Sequence changes in a nanobody modelled against a DUF2958 domain-containing protein

The target was a DUF2958 domain-containing protein from Coriobacteriia, possibly a single domain of it, with the sequence: MPSGPMDEGSEEMQKLVTKAIEGKAPALYETDIEGRDPFEAVAVAHYFSVFNGWDWYMTEYDPASRMAYGFVNGLEGEFGYFSIAEFEQANKAAGFELIERDAYWRPRRLSDIDRIG

The starting binder was a 124-residue nanobody (VHH): QVQLQESGGGLVQAGDSLRLSCAASGRTDDIQLMGWFRQAPGKEREFVAGIILSDGITHYADFVKGRFTISRDNVKNTVYLQMNSLKPEDTAVYYCAALEISTRRRYVRLKFYWGQGTQVTVSS

Co-folded model of the target and the binder:
């Protein structure tokens, strides 16, 4: 697993949602377009854990609730909601980034991600 | 609601082996992974090894290089870390971790539980 920019100072945790991501991410429910394959939704952010190899692909985000929606590639692949606040709380409890934001991610459709079956 | 109890740490010489155990108790139904982290004095806690409880797939940090093996006993809710060819740089407190992942009405809940740690000291 690549080590992102989190190698700088232990007191400065990586931001999991940047201003760029907030500006790109559709609001919750905006990618639920009647008749469209849900895998055509654009993943605007990618998160992963070095602990277990799981991936979270954000297709929607609500800054007020800090809730994300997208595709979760863990034990099984499935669409679901995940809390950025919970990710931050887990990282704080561990003392390092158990959940990392992929700093090299470029937005792309879920259907274009090789790791998604 | 999940408690983790490590055991098996101690003082050994370089080249020796040790086996760590971690027993999970409490409400373990949604524990999806168990694993090990370590923390040396003045350093950040780092991932060592993990195992997915449903299928036994394992993950190891690069520094392990085949020296450590994680295994499980799902009946006892226990994981083991077999540490071979120990080096002084393996000296650390080893923490068991358990990851709860659950989905309720399409909402993912992710929560880590941590043990108290067990000291491993490898003298040269």
């Amino acid at each position: 697993m690549p080590s992102g920019p989190m190698d700088e100072g232990s007191e400065e945790m990586q931001k999991l949602v940047t201003k760029a991501i907030e500006g790109k991410a559709p609001a919750l429910y905006e990618t639920d377009i009647e008749g469209r394959d849900p895998f055509e939704a654009v993943a605007v952010a990618h998160y992963f854990s070095v602990f277990n190899g799981w991936d979270w692909y954000m297709t929607e985000y609500d800054p007020a609730s800090r809730m994300a929606y997208g595709f979760v590639n863990g034990l099984e692949g499935e669409f679901g909601y995940f809390s950025i606040a919970e990710f931050e709380q887990a990282n704080k409890a561990a003392g390092f980034e158990l959940i990392e934001r992929d700093a090299y991610w470029r937005p792309r459709r879920l259907s274009d991600i090789d790791r998604i079956g | 609601q999940v408690q983790l109890q490590e055991s098996g740490g101690g003082l050994v010489q370089a080249g020796d082996s040790l086996r760590l155990s971690c027993a999970a108790s409490g409400r373990t139904d949604d524990i999806q992974l168990m694993g090990w982290f370590r923390q040396a004095p003045g350093k950040e806690r780092e991932f060592v090894a993990g195992i997915i409880l449903s299928d036994g797939i394992t993950h190891y940090a690069d520094f392990v290089k085949g020296r450590f093996t994680i295994s499980r006993d799902n009946v006892k809710n226990t994981v083991y870390l077999q540490m071979n060819s120990l080096k002084p740089e393996d000296t650390a407190v080893y923490y068991c971790a358990a990851l709860e992942i659950s989905t309720r009405r399409r909402y993912v809940r992710l929560k880590f539980y941590w043990g108290q740690g067990t000291q491993v000291t490898v003298s040269s």

In the starting model, the nanobody's CDR3 paired backbone to backbone with the target strand carrying Y81 and reached the helical residues E86 and A90. CDR1, CDR2 and part of the framework covered a largely aromatic patch that included target F51, W54 and F96. Numbering is sequential along each chain and follows no antibody scheme. All structures and binding effects described here are predictions, not measurements. Each design was made from, and compared with, the best so far, called the incumbent.

Design 1. R106Q and Y107M, both in CDR3, left predicted affinity about the same. Q106 lost the arginine's hydrogen bond to target Y69, but kept the backbone pairing with target Y81 and also rested against that residue. M107 covered target M67 and Y81, as the tyrosine had. The pairing thus appeared not to need either original side chain. The starting nanobody remained the incumbent.

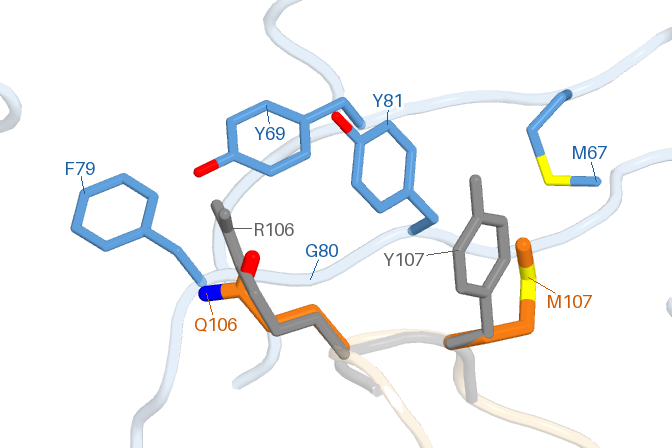
R106Q and Y107M beside target M67, Y69 and Y81, with old side chains in gray, new ones in orange and target residues in blue. Here and below, any dashes link polar atoms that lie close in one sampled model; only those that persist from model to model count as bonds in the text.

Design 2. I101L, Y107R, R109H and K111L, all in CDR3, were disfavored by the calculation. The variant could not be placed reliably, so its contacts were unknown. In the incumbent, I101 lay against target W54 and Y107 against target M67 and Y81, while R109 only grazed target E86 and K111 had no steady partner. A charge at 107 may have suited its hydrophobic neighbors poorly, but the four effects could not be separated.

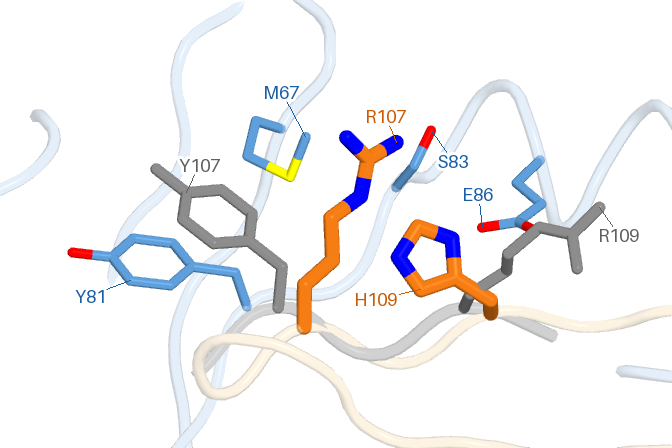
Y107R and R109H near target M67, Y81 and E86.

Design 3. With L33H in CDR1 and R106Y in CDR3, predicted affinity fell. No dependable binding geometry emerged. L33 had nestled against target F51, N52 and W54, a mostly aromatic surface where a polar imidazole could be costly to bury. R106Y also removed the side chain that had hydrogen-bonded to target Y69, although design 1 had lost that bond without evident harm.

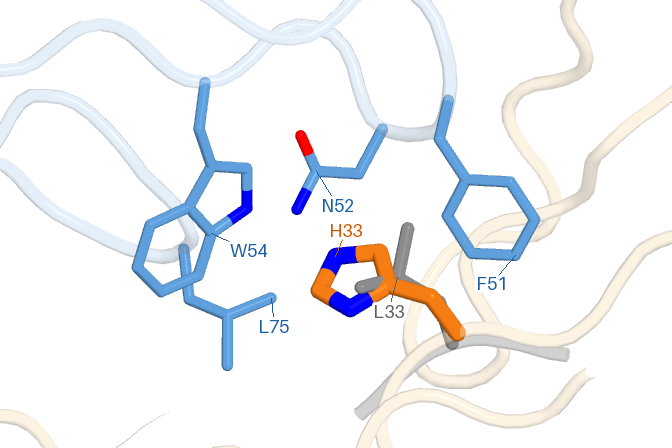
L33H among target F51, N52, W54 and L75.

Design 4. The modelled interface deteriorated with I52R in CDR2 and I101L in CDR3. The two isoleucines had made nonpolar contacts with target L75 and W54, respectively, and the position of their replacements was uncertain. Arginine brought a long, charged chain to a spot facing a leucine, while the leucine at 101 kept the hydrophobicity but moved the branch point. Either could have disturbed the fit.

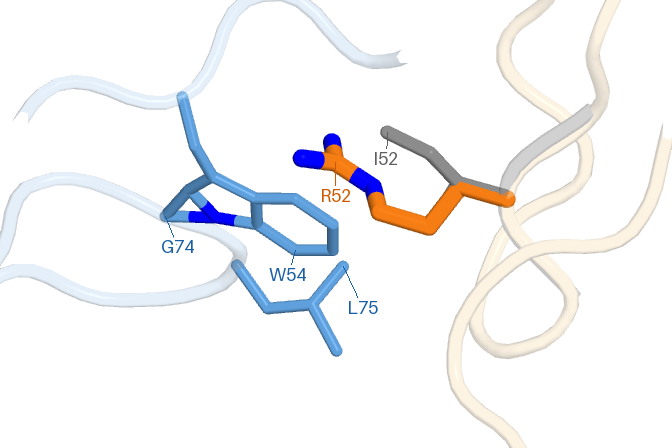
I52R near target W54, G74 and L75, with the variant laid onto the earlier design's pose.

Design 5. Predicted affinity fell sharply with the CDR3 mutations L99H, I101L, R106Y and Y107N. The model gave no trustworthy arrangement of the complex. Binder L99 and I101 had both touched target W54, Y107 had covered target M67 and Y81, and R106 had bonded to target Y69 and Y81. Histidine and asparagine plausibly weakened two separate hydrophobic contacts at once, though no single mutation could be blamed.

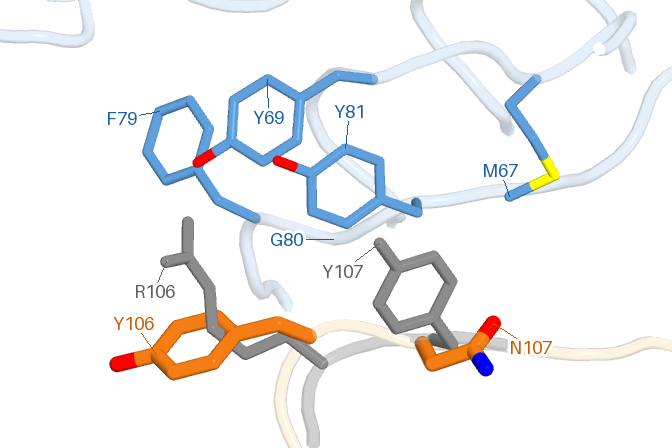
R106Y and Y107N near target M67, Y69 and Y81.

Design 6. The calculation disfavored L33H in CDR1 combined with R109Y in CDR3. How this variant would sit was unresolved. R109 had made only marginal contact with target E86, whereas L33 had met target F51, N52 and W54. A second setback involving H33 suggested that this patch preferred a nonpolar partner, but losing a positive charge near target E86 may also have mattered.

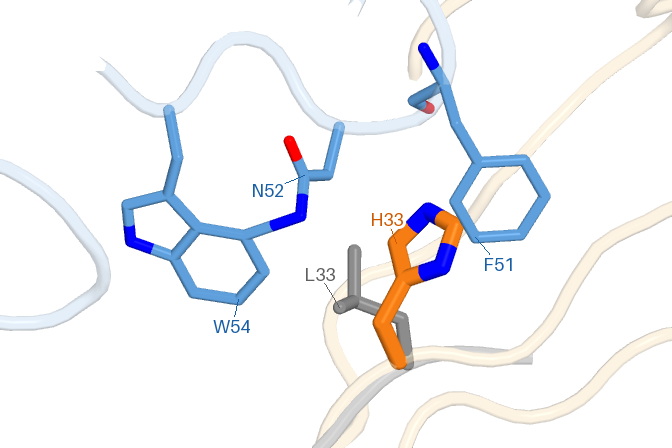
L33H near target F51, N52 and W54, with the variant superimposed on the earlier design's pose.

Design 7. L33V in CDR1 and Y107F in CDR3 had no clear effect on predicted affinity. The shorter V33 kept target F51 and N52 but no longer reached W54. F107 still lay against target M67 and Y81, so the tyrosine hydroxyl seemed dispensable. Elsewhere, binder L99 gained contact with target F51 and binder L110 with target F87, and binder R109 formed a salt bridge with target E86, while binder Q32 left target L75. These gains and losses may have balanced, and the incumbent was retained.

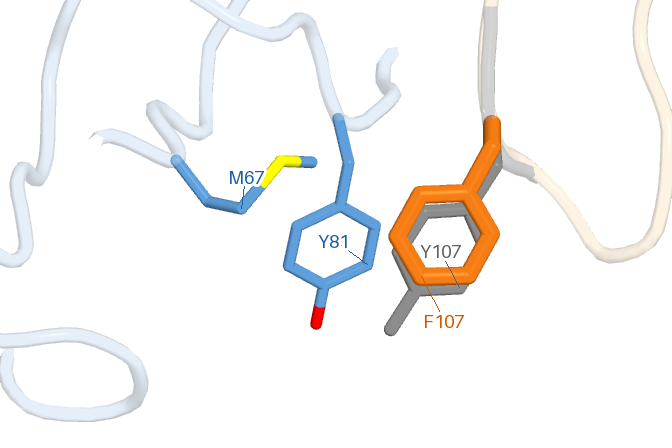
Y107F beside target M67 and Y81.

Design 8. H59A in CDR2 and L110D in CDR3 were strongly disfavored by the calculation. No reliable complex was obtained. H59 had touched target N52, which alanine would be less able to reach. L110 had leaned on target W56 while its backbone hydrogen-bonded to target E86. Aspartate there would put a negative charge next to both an aromatic ring and another carboxylate, a likely penalty.

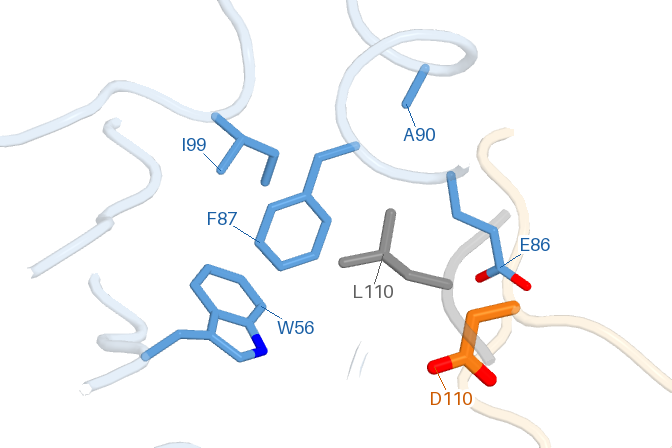
L110D near target W56, E86 and F87, with the variant laid onto the earlier design's pose.

Design 9. Under the CDR3 pair L110S and F112L, the modelled interface deteriorated markedly. The variant's placement was too uncertain to assign contacts. Serine offered little to replace the leucine's contact with target W56, and leucine at 112 was smaller than the ring that had lain against target A90 and L98. Shrinking two nearby side chains together may have left this region underfilled.

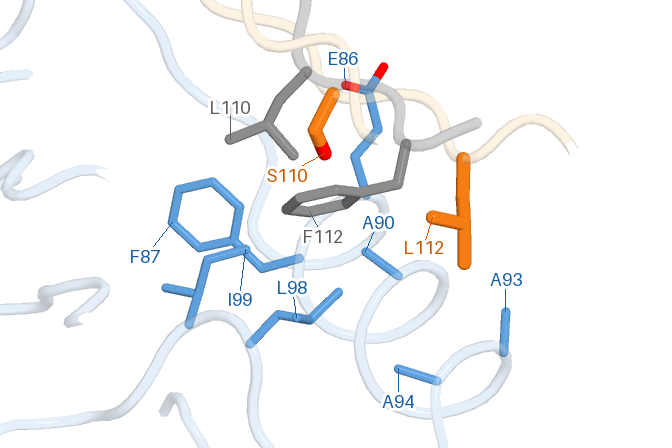
L110S and F112L near target E86, F87, A90 and L98.

Design 10. R106V and F112I, both in CDR3, lowered predicted affinity. The model did not settle on a convincing orientation. R106 had bonded to target Y69 and Y81, but had already proved replaceable by glutamine. That made the loss of the F112 ring from target A90 and L98 a reasonable suspect, although a branched valine at 106 could also have contributed.

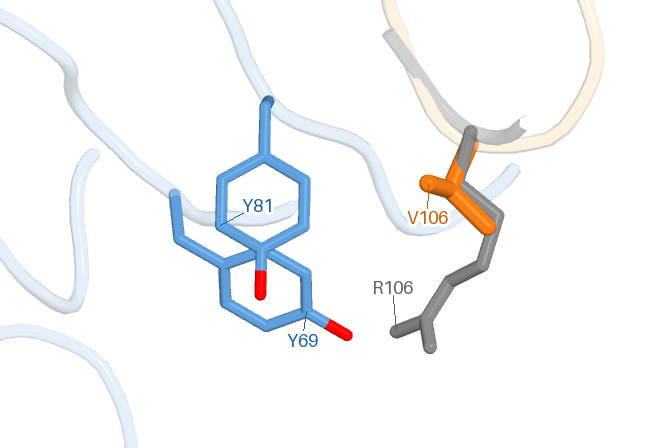
R106V beside target Y69 and Y81.

Design 11. The CDR3 mutations L99Y and R109T were disfavored by the calculation. New contacts could not be established. Binder L99 had sat against target W54, where a larger, rigid tyrosine might not have fitted. Threonine also removed the positive charge that had lain at the edge of target E86. The evidence did not distinguish these explanations.

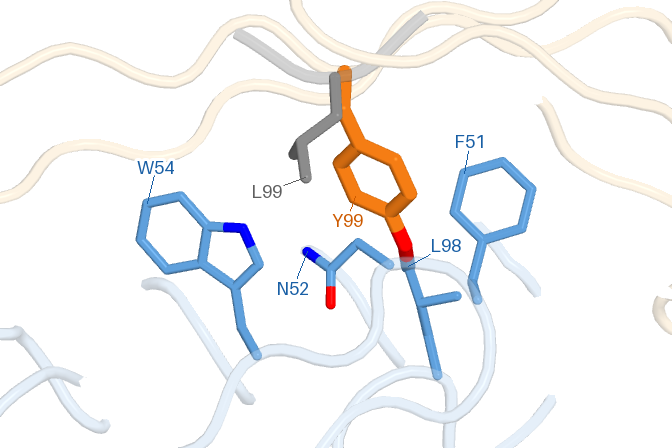
L99Y near target F51, N52, W54 and L98.

Design 12. L110D with F112V, both in CDR3, produced a large fall in predicted affinity. The binding mode was left undetermined. As in design 8, an acid replaced the leucine that had adjoined target W56 and E86, and valine offered much less surface than phenylalanine to target A90 and L98. All three aliphatic replacements of F112 had now accompanied a decline, though always alongside another mutation.

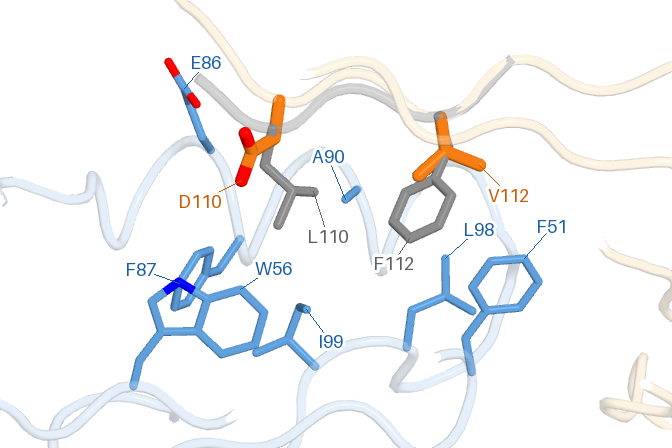
L110D and F112V near target W56, E86, A90 and L98, with the variant superimposed on the earlier design's pose.

Design 13. With R106G and V108I in CDR3, the modelled interface was about as good as the incumbent's. G106 gave up the hydrogen bond to target Y69, yet both positions kept their backbone bonds to target Y81. I108 retained target V72 and extended to G80, and binder L110 picked up target F87. The pairing evidently needed no side chain at 106, and there seemed to be spare room at 108. Neither mutation was carried forward from this design.

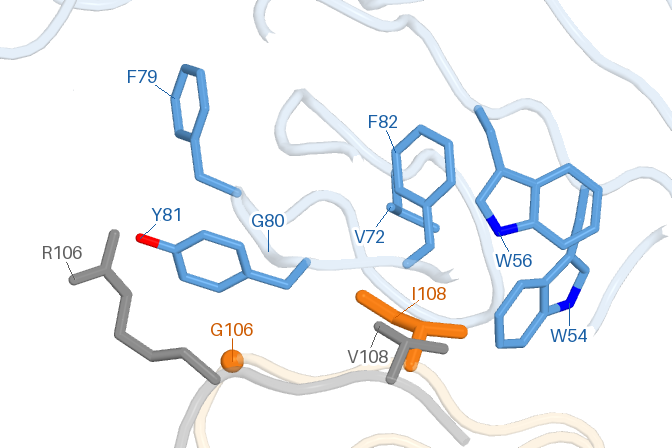
V108I and R106G near target V72, G80 and Y81.

Design 14. The calculation strongly disfavored V108F and L110K in CDR3. It yielded no credible placement for the variant. V108 had touched target V72 and paired with target Y81, while L110 had rested on target W56. Lysine may have been hard to accommodate on that hydrophobic surface despite the nearby target E86. With both changed at once, the result did not show whether a ring could fit at 108.

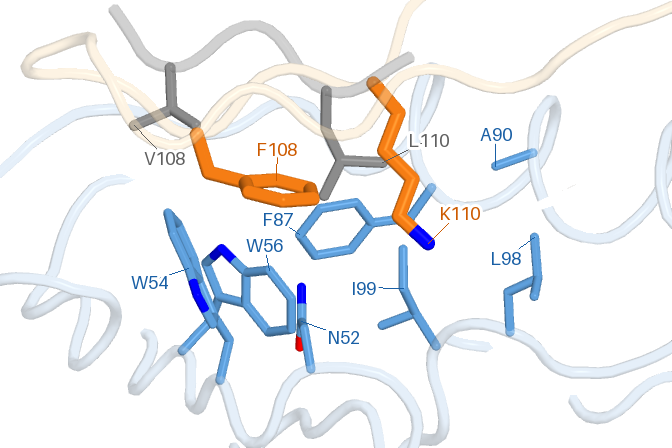
V108F and L110K near target W54, W56 and F87.

Design 15. Q32E in CDR1, I52V in CDR2, and T103R and L110T in CDR3 raised predicted affinity greatly. Positions 32 and 52 both left target L75, with E32 now lying against target N52 and W54, and V52 against target N52. R103 replaced a hydrogen bond to target E78 with a salt bridge and side-chain packing, a natural match for an acidic residue. T110 kept the backbone bond to target E86 and traded target W56 for F87. Binder I101 took up the contact with W56, and binder F112 gained target A93. Unlike aspartate, lysine or serine, threonine is both uncharged and methyl-bearing, which may have suited position 110. The gain could not be assigned to any one mutation, and all four passed into the new incumbent.

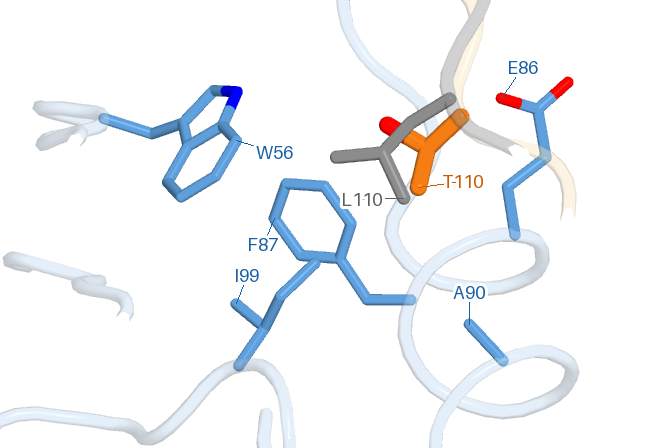
L110T among target W56, E86, F87 and A90.

Design 16. Adding R106G and V108Y in CDR3 was favored by the calculation. G106 shed the arginine's side-chain contacts with target Y69 and Y81, but the backbone pairing with Y81 survived at both positions. Y108 kept target V72, spread onto target W54 and E78, and hydrogen-bonded to E78. Binder Y107 also gained target F82. Tyrosine's ring and hydroxyl suited this mixed hydrophobic and acidic surface, so it was the likelier contributor, though it was never tested alone. The result also cast suspicion on the lysine in design 14, albeit in a different background. This design became the incumbent.

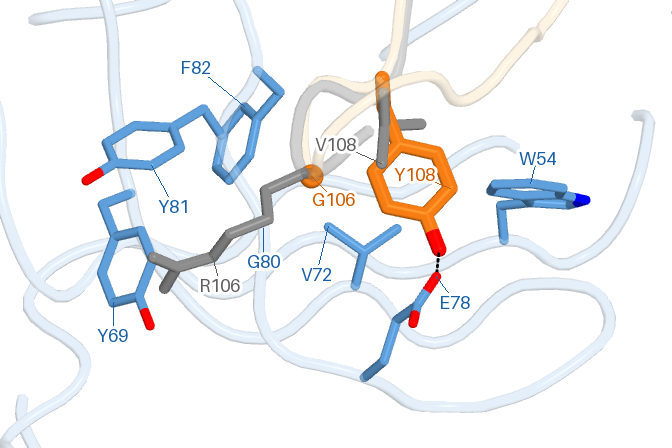
V108Y and R106G near target W54, V72, E78 and Y81.

Design 17. With D30G in CDR1 and R105G in CDR3, predicted affinity rose. Neither position had a steady target contact before or after, so contacts did not explain the result. Glycine may have let the loops adopt more suitable backbone shapes, but that was conjecture. Both mutations were kept.

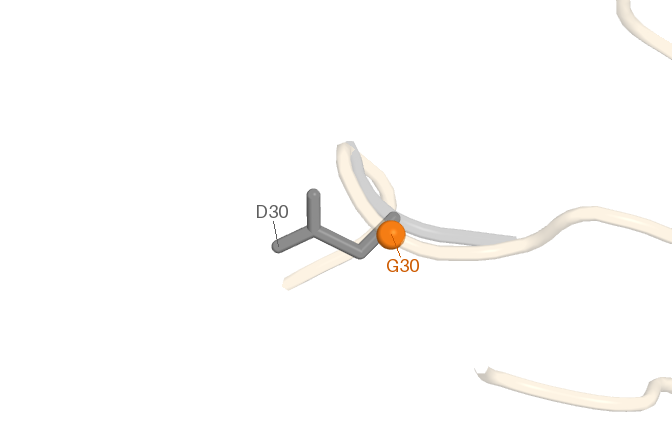
D30G, with no target residue close enough to be drawn.

Design 17 was the best overall. It carried D30G, Q32E, I52V, T103R, R105G, R106G, V108Y and L110T, had a confidently modelled interface, and was strongly favored over the start by the calculation. Its sequence was: QVQLQESGGGLVQAGDSLRLSCAASGRTDGIELMGWFRQAPGKEREFVAGIVLSDGITHYADFVKGRFTISRDNVKNTVYLQMNSLKPEDTAVYYCAALEISRRGGYYRTKFYWGQGTQVTVSS

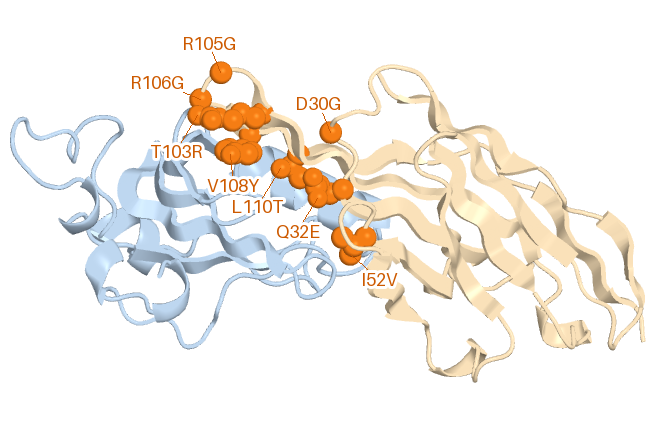
The whole final complex, with the target in pale blue, the binder in pale orange and side chains that differ from the start as orange spheres.

For this target, the predictions favor a CDR3 that pairs with the backbone of target Y81 through positions 106 and 108. Glycine suffices at 106, while tyrosine at 108 can cover target W54 and V72 and bond to E78, which also accepts a salt bridge from arginine at 103. Position 107 suits tyrosine, phenylalanine or methionine against target M67 and Y81. Isoleucine at 101 covers target W54 and W56, and an uncharged threonine or leucine fits at 110, with its backbone bonded to target E86. Phenylalanine at 112 spans target A90, A93, A94 and L98. Compact nonpolar residues suit 33 and 52, beside target N52, with 33 also meeting F51, while framework F37, F47 and W114 complete the contact with target F51, A93, A94 and F96.

The predictions argue against a charge or serine at 110, smaller aliphatic residues at 112, histidine at 33, arginine at 52, histidine or tyrosine at 99, leucine at 101, and arginine or asparagine at 107. Each was seen only in combination with other mutations, so these cautions remain inferences.